Biochemist: The target is a 4Fe-4S dicluster domain-containing protein from Comamonadaceae: MPDHLSKRTAVLPVIARNLCTGCGWCVAACPDHLLVLEVDGQRRKAAELPRPELCPGCGKCLPVCNFRAIRLVKRSAQVPAGGP

The starting antibody Fv, numbered sequentially along each chain: VH: QVQLQQSGAEVKKPGSSVKVSCKASGGSSNSPYISWVRQAPGQGLEWMGGIFITRGAPNYAQKFQGRVTITADESTSTAYMELSSLRSEDTAVYYCAQEDDSFEALDYWGKGTLVTVSS VL: SYVLTQPPSASGTPGQRVAISCSGSNSNIGVLFVHWYQQLPGAAPKLLIYSDNSRASGVPDRFSGSNSGTSASLAISRLQSEDEADYYCAALDLGSFGWVFGGGTKVTVL

Co-folded model of the target and the binder:
Amino acid sequence: MPDHLSKRTAVLPVIARNLCTGCGWCVAACPDHLLVLEVDGQRRKAAELPRPELCPGCGKCLPVCNFRAIRLVKRSAQVPAGGP
Amino acid sequence: QVQLQQSGAEVKKPGSSVKVSCKASGGSSNSPYISWVRQAPGQGLEWMGGIFITRGAPNYAQKFQGRVTITADESTSTAYMELSSLRSEDTAVYYCAQEDDSFEALDYWGKGTLVTVSS
Amino acid sequence: SYVLTQPPSASGTPGQRVAISCSGSNSNIGVLFVHWYQQLPGAAPKLLIYSDNSRASGVPDRFSGSNSGTSASLAISRLQSEDEADYYCAALDLGSFGWVFGGGTKVTVL
Repeated sequence: MPDHLSKRTAVLPVIARNLCTGCGWCVAACPDHLLVLEVDGQRRKAAELPRPELCPGCGKCLPVCNFRAIRLVKRSAQVPAGGP
Repeated sequence: QVQLQQSGAEVKKPGSSVKVSCKASGGSSNSPYISWVRQAPGQGLEWMGGIFITRGAPNYAQKFQGRVTITADESTSTAYMELSSLRSEDTAVYYCAQEDDSFEALDYWGKGTLVTVSS
Repeated sequence: SYVLTQPPSASGTPGQRVAISCSGSNSNIGVLFVHWYQQLPGAAPKLLIYSDNSRASGVPDRFSGSNSGTSASLAISRLQSEDEADYYCAALDLGSFGWVFGGGTKVTVL
């Protein structure tokens, strides 16, 4: 397997709520149906990954985001609470 | 192979604007993202922003918000960066670079466009 | 000021090993991949190492990348005169959702 394919299985998507418009393209692109649209306390709709342990790290959600609101972070890393 | 062809060098006066172009060709990416990175003489690399040529809104580095405008023309596969209210500190080589969809790396770089700001 | 911290210079004689550090934070290197760029005099930057430790096409195996925690390192073994260049580390940053770079390291081959 190429090195870049191995590293993709070690990642999961993180969504920047301040860049996300709630368009739903990433939700539609997820083959495992793991992304959802949620409304926060400020009534802003954004994509979320509620069960990150189920995500295979395929990265198909990344190229469909028109607002570049999704990054692939290392699965073993401690991501700060609240995204950016 | 991906090629990024940039417009030629420019000499500008303080207070004016410059618009640099970057034509992308030869790639297999469905949605190429072009970033703009500048380098002042003797200095390091500084990301300015970027855009999907085919779709989406531009992204801007906070430092350049309000002075930079990044656009694209899908029909010519060309991205543009316009920097307004030029100062002598804006003298730099302005690079465009294409990101790899898979690894989010700046894989392919244009040759750069020298912009000189002098009175 | 650069978000990632690199030494401004490093030097060695042909055949030596030179290492370049890159210090970041949990908003970039600690959670995202590090990439390394080589910039030869008068040229555009060129991707050297991607995703922490993968060599770009055509890059000799004497170039290697590693990372631990919020820091990364580029090593050049069997240093050669053509390795004289500026080297930059780069990563995406979760705070700005944009690219951050180190200030660059000028490698001199003595």

Structural biologist: All structures and binding effects here come from computation, not measurement.

Biochemist: What happens with heavy-chain R55→E and light-chain N53→Q?

Structural biologist: Predicted binding is weaker. In CDR-H2, R55 hydrogen-bonds to the target's N66 and P63 backbone, whereas glutamate, which cannot donate to a carbonyl, only rests against N66. Light-chain positions 53 and 51 also lose their hydrogen bonds to target K7. Either change could matter.

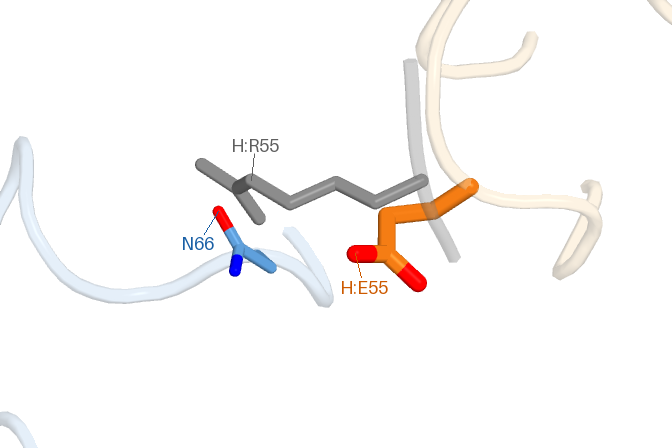
Heavy-chain R55→E near target N66, with the old binder laid onto the new pose: old side chain gray, new orange, target blue. The close-ups each come from a single predicted structure, whose polar contacts are dashed; the text counts only contacts that most of the models share.

Biochemist: And heavy-chain E99→N with light-chain L92→F?

Structural biologist: That ranks far lower, with no reliable pose. In the starting design, E99 in CDR-H3 forms a salt bridge with target R68, and L92 in CDR-L3 lies against target R71. Removing the charge or crowding R71 could be responsible.

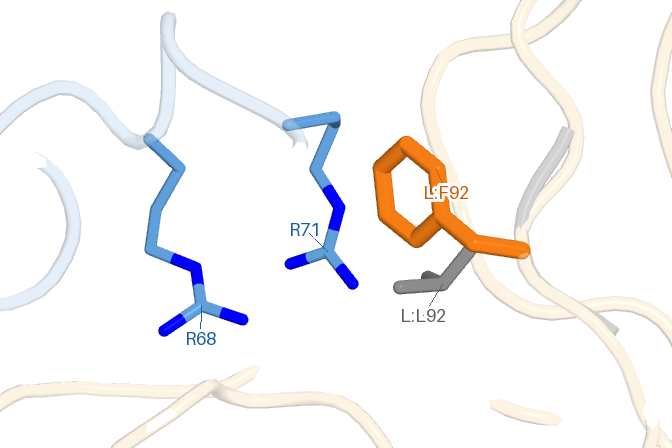
Light-chain L92→F with target R68 and R71.

Biochemist: How about light-chain S51→L and G95→D?

Structural biologist: Predicted binding is about the same. Leucine in CDR-L2 adds contact with target H4 and keeps the hydrogen bond to target K7, which uses the binder's backbone. Position 95 stays clear of the target. Neither edit is kept.

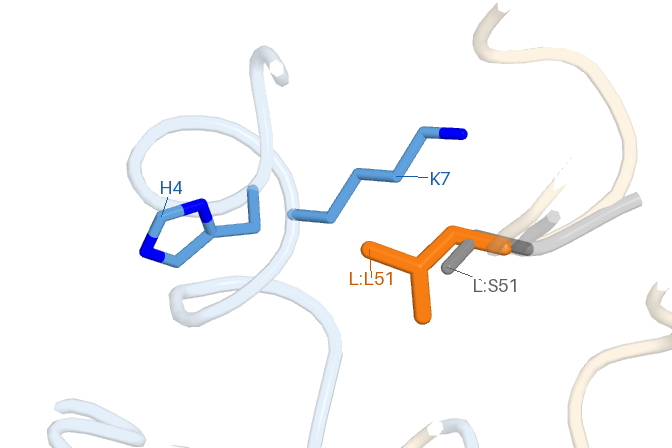
Light-chain S51→L with target H4 and K7.

Biochemist: What about heavy-chain R55→Y with light-chain D52→I?

Structural biologist: This is a poorer predicted binder. Tyrosine lies against target N66 and F67 without arginine's hydrogen bonds, and isoleucine cannot replace D52's salt bridge to target K74. The pose shifts, gaining bonds to target R71 and K74 while losing some to K7, apparently an unfavorable trade.

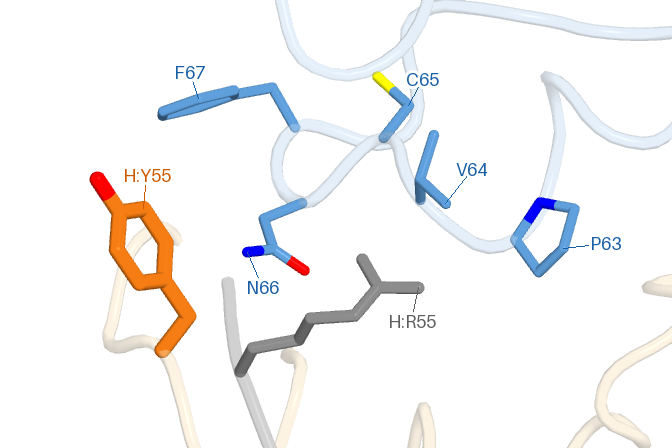
Heavy-chain R55→Y beside target P63 through F67.

Biochemist: Suppose the heavy chain takes Y33→L, F52→Y, R55→L and S102→G.

Structural biologist: The design ranks much lower and has no trustworthy pose. Y33 and F52 originally lie against target R68, F52 and R55 meet N66, and S102 only grazes R8. Remodelling so much around one target loop may be the problem, but no single edit can be blamed.

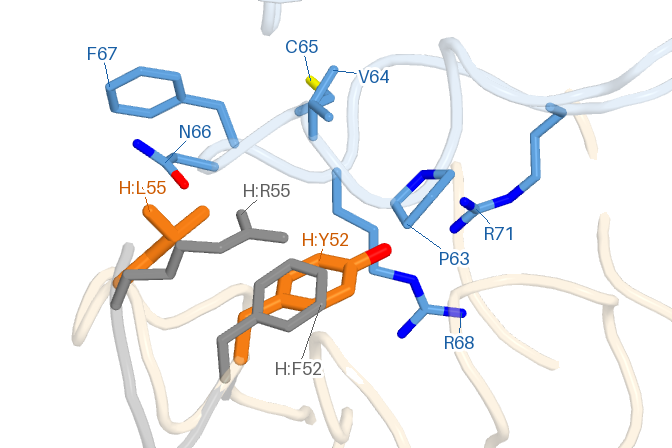
Heavy-chain F52→Y and R55→L near target N66 and R68, with the variant laid onto the earlier pose.

Biochemist: What do heavy-chain D101→E and light-chain N26→W do?

Structural biologist: They leave the ranking essentially unchanged. D101 only brushes target R8 and L62, glutamate finds no lasting partner, and position 26 misses the target either way. The starting design remains the current lead.

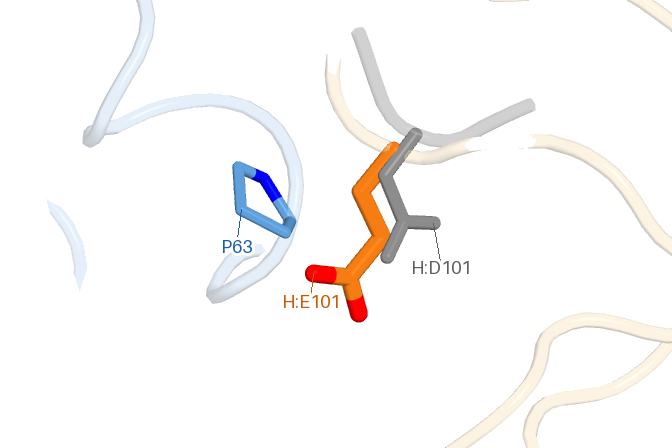
Heavy-chain D101→E near target P63.

Biochemist: And heavy-chain D107→Q with light-chain N28→E?

Structural biologist: Predicted binding is stronger, and this becomes the current lead. Neither position holds a contact before or after, so the effect seems indirect. The pose shifts: heavy-chain E99 gains a salt bridge to target R71, while the backbones of heavy-chain F103 and light-chain L32 bond to R71 and K74, respectively. Light-chain hydrogen bonds to target K7 disappear.

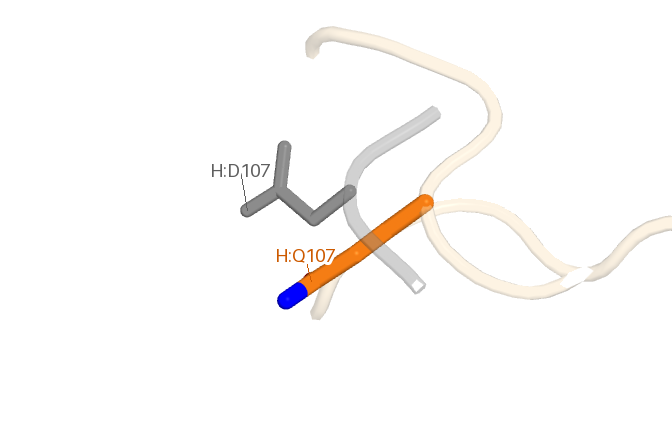
Heavy-chain D107→Q, with no target residue close enough to draw.

Biochemist: How do heavy-chain F52→N and light-chain S96→T compare with that?

Structural biologist: They rank lower. Asparagine trades the ring's packing against target N66 and R68 for a hydrogen bond to the N66 backbone, perhaps a poor exchange in this pose. Position 96 just skims target L19 with either residue.

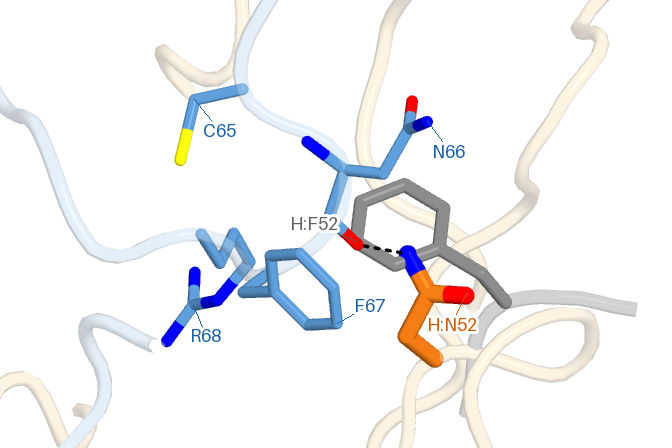
Heavy-chain F52→N beside target C65 through R68.

Biochemist: What about heavy-chain D101→L and S102→P?

Structural biologist: The pair is predicted to strengthen binding and is carried forward. These CDR-H3 positions had little contact, but leucine now packs against target P63 and R68, and proline against L5. Nonpolar side chains plausibly suit those surfaces, and proline may steady the loop. Heavy-chain S31 also bonds to the target's P63 backbone, though E99 and F103 let go of target R71.

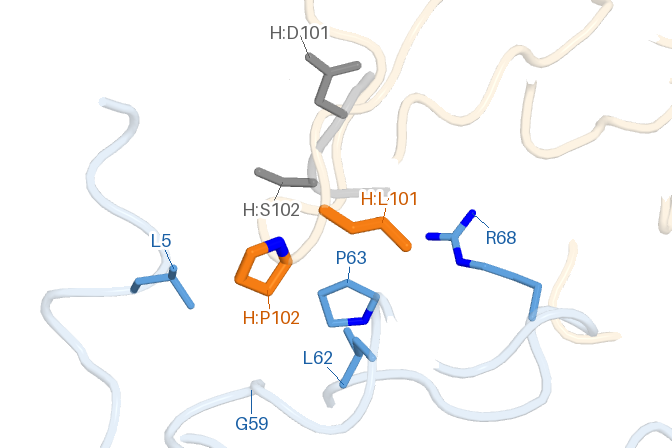
Heavy-chain D101→L and S102→P near target L5, P63 and R68.

Biochemist: Now take heavy-chain N30→D, T54→P and E104→Q, plus light-chain F97→Y.

Structural biologist: Predicted binding is much weaker. Neutral glutamine loses E104's salt bridges to target R68 and R71. In CDR-L3, F97 covers a largely nonpolar patch including target V14, I15, A16, L19 and I70, and tyrosine retains only A16 and R71, perhaps because its hydroxyl fits poorly. Positions 30 and 54 make no contact, though proline could reshape CDR-H2.

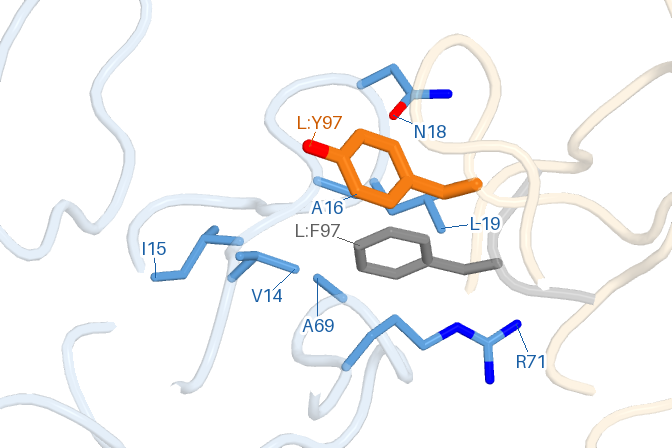
Light-chain F97→Y with target V14, A16, L19 and R71.

Biochemist: And light-chain L94→F with S96→G?

Structural biologist: That is a far poorer predicted binder. Position 94 goes from grazing target V73 to packing against R71, while 96 still hardly reaches L19. Despite new hydrogen bonds elsewhere, heavy-chain S31, L101 and P102 lose their respective contacts with target P63, R68 and L5. Altering CDR-L3 may unsettle the heavy chain's fit.

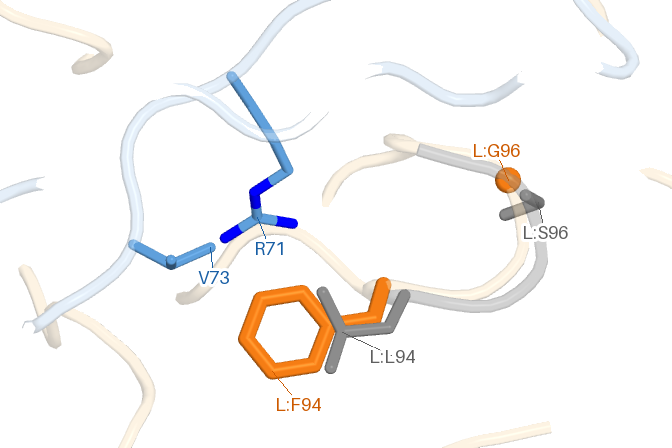
Light-chain L94→F and S96→G with target R71 and V73.

Biochemist: What follows from heavy-chain F103→L and light-chain Y50→L?

Structural biologist: The design ranks about level, so the current lead stays. Leucine 103 touches target H4 as phenylalanine did. Framework position 50 gives up target P2 and barely reaches D3, while small gains appear elsewhere. Neither ring seems essential.

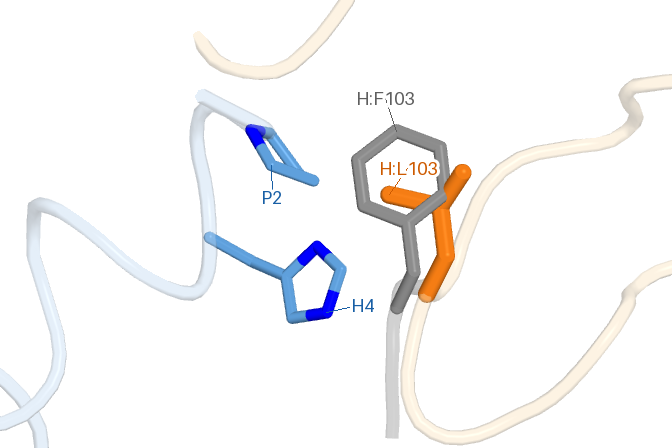
Heavy-chain F103→L with target P2 and H4.

Biochemist: How about heavy-chain P102→Y and F103→Y?

Structural biologist: Predicted binding hardly moves, and neither is kept. Position 102 swaps target L5 for G59 and P63, while tyrosine 103 meets M1 and bonds to the H4 backbone. Heavy-chain E99 regains target R71, but S31 loses its bond to P63, so gains and losses may cancel.

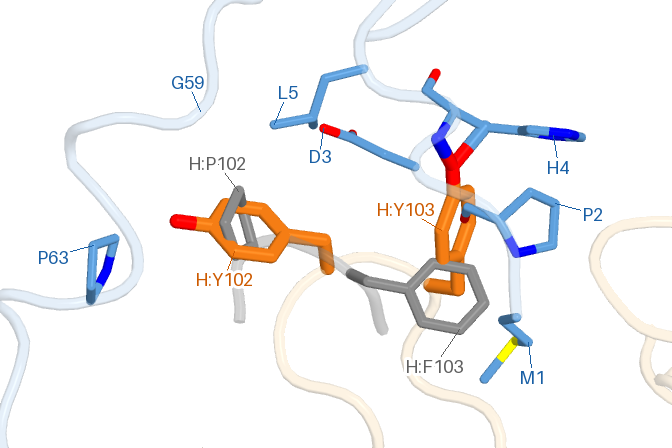
Heavy-chain P102→Y and F103→Y near target M1, H4, G59 and P63.

Biochemist: Consider heavy-chain S31→G, N59→M and E104→V, with light-chain L32→Y.

Structural biologist: These rank far lower, with no dependable pose. In the current lead, S31 and N59 bond to the target backbone at P63 and F67, E104 pairs with R68 and R71, and L32's backbone bonds to K74. The heavy-chain replacements all remove polar groups, a plausible but unproven cause.

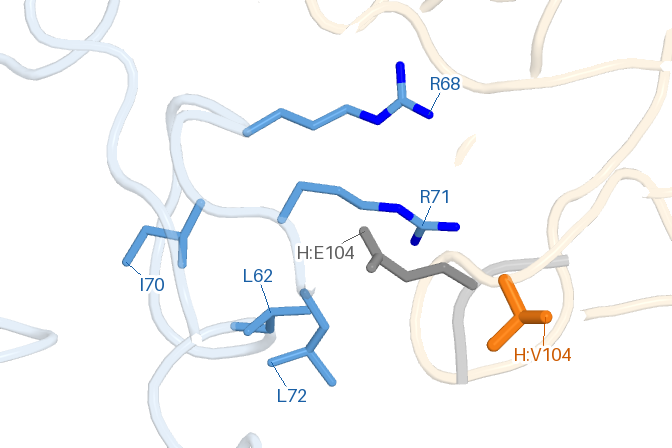
Heavy-chain E104→V with target L62, R68 and R71.

Biochemist: What about R55→Y, A57→D, E104→Q and Q107→E, all in the heavy chain?

Structural biologist: Together they are predicted to weaken binding. Tyrosine again lacks R55's hydrogen bonds, and aspartate loosens the contact with target F67, an unlikely partner for a charge. Glutamine 104 hydrogen-bonds to target R71 but forms no salt bridge, although heavy-chain E99 picks one up. Position 107 remains out of contact.

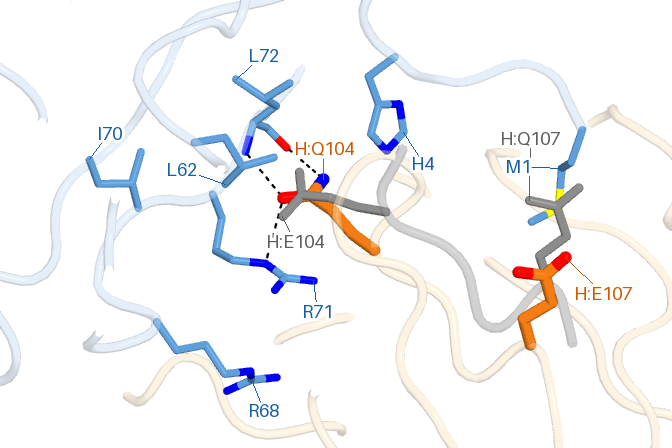
Heavy-chain E104→Q and Q107→E near target M1, R68 and R71.

Biochemist: And heavy-chain N30→L and F52→G, with light-chain E28→N and D52→E?

Structural biologist: This is a better predicted binder and becomes the current lead. The longer light-chain E52 keeps the salt bridge to target K74 and adds packing. Heavy-chain L30 brushes target P63 and V64, and restored light-chain N28 touches nothing. Glycine gives up F52's packing on target N66 and R68, but the pose shifts: heavy-chain S31 now bonds to both and T54's backbone to N66, while R55 withdraws. Glycine may allow a fit that asparagine did not, though the accompanying edits could equally explain it.

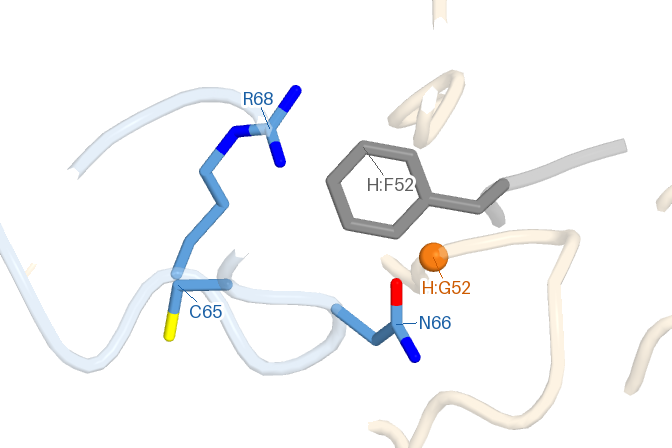
Heavy-chain F52→G with target C65, N66 and R68.

Biochemist: What of heavy-chain S31→Q, R55→S and Q107→D, with light-chain E52→Q?

Structural biologist: Predicted binding is weaker. Glutamine 31 keeps the bonds to target N66 and R68, and serine 55 engages N66 where arginine had only grazed it. However, position 107 loses target M1, and neutral light-chain Q52 loses the K74 salt bridge. Those losses probably outweigh the added hydrogen bonds.

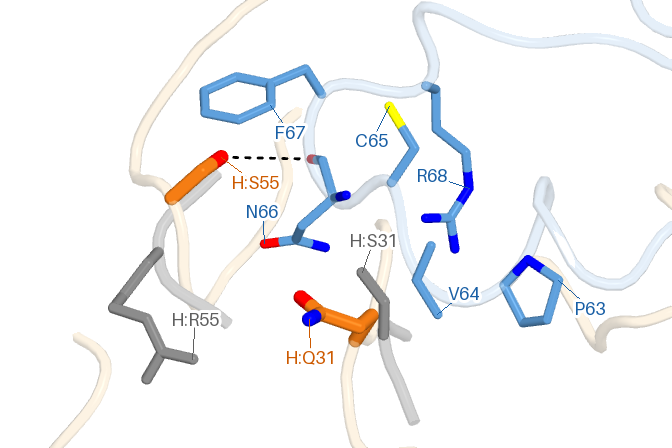
Heavy-chain S31→Q and R55→S beside target P63 through R68.

Biochemist: Which design comes out best overall?

Structural biologist: The one carrying heavy-chain N30→L, F52→G, D101→L, S102→P and D107→Q, plus light-chain D52→E. It ranks far higher than the start, with a confidently predicted interface.

Its sequence is: VH: QVQLQQSGAEVKKPGSSVKVSCKASGGSSLSPYISWVRQAPGQGLEWMGGIGITRGAPNYAQKFQGRVTITADESTSTAYMELSSLRSEDTAVYYCAQEDLPFEALQYWGKGTLVTVSS VL: SYVLTQPPSASGTPGQRVAISCSGSNSNIGVLFVHWYQQLPGAAPKLLIYSENSRASGVPDRFSGSNSGTSASLAISRLQSEDEADYYCAALDLGSFGWVFGGGTKVTVL

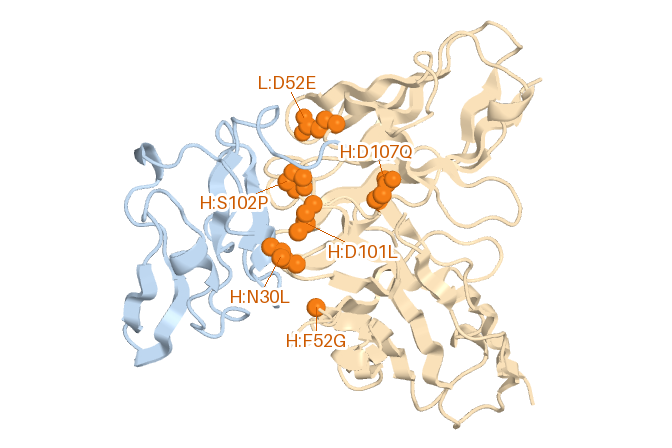
The final complex, with the target pale blue, the binder pale orange and side chains that differ from the start as orange spheres.

Biochemist: So what does this target want from a binder?

Structural biologist: The predictions favor acidic side chains facing its basic ones: heavy-chain E99 and E104 at target R68 and R71, and light-chain E52 at K74. They also favor nonpolar packing, with light-chain F97 on the patch around target V14, A16, L19 and I70, and heavy-chain L101 against L62 and P63. Heavy-chain 102 and 103, near the target's N-terminus, tolerate other ring-bearing or nonpolar residues.

Target N66 takes hydrogen bonds from heavy-chain S31 and the T54 backbone, in a pose with glycine at heavy-chain 52. Light-chain I29 and V31 hold target K74 through their backbones.

The predictions argue against neutralizing those acids, enlarging light-chain L92 or L94, or adding a hydroxyl to F97. Every edit came with others, so these preferences remain inferences, and extra contacts alone do not ensure stronger predicted binding.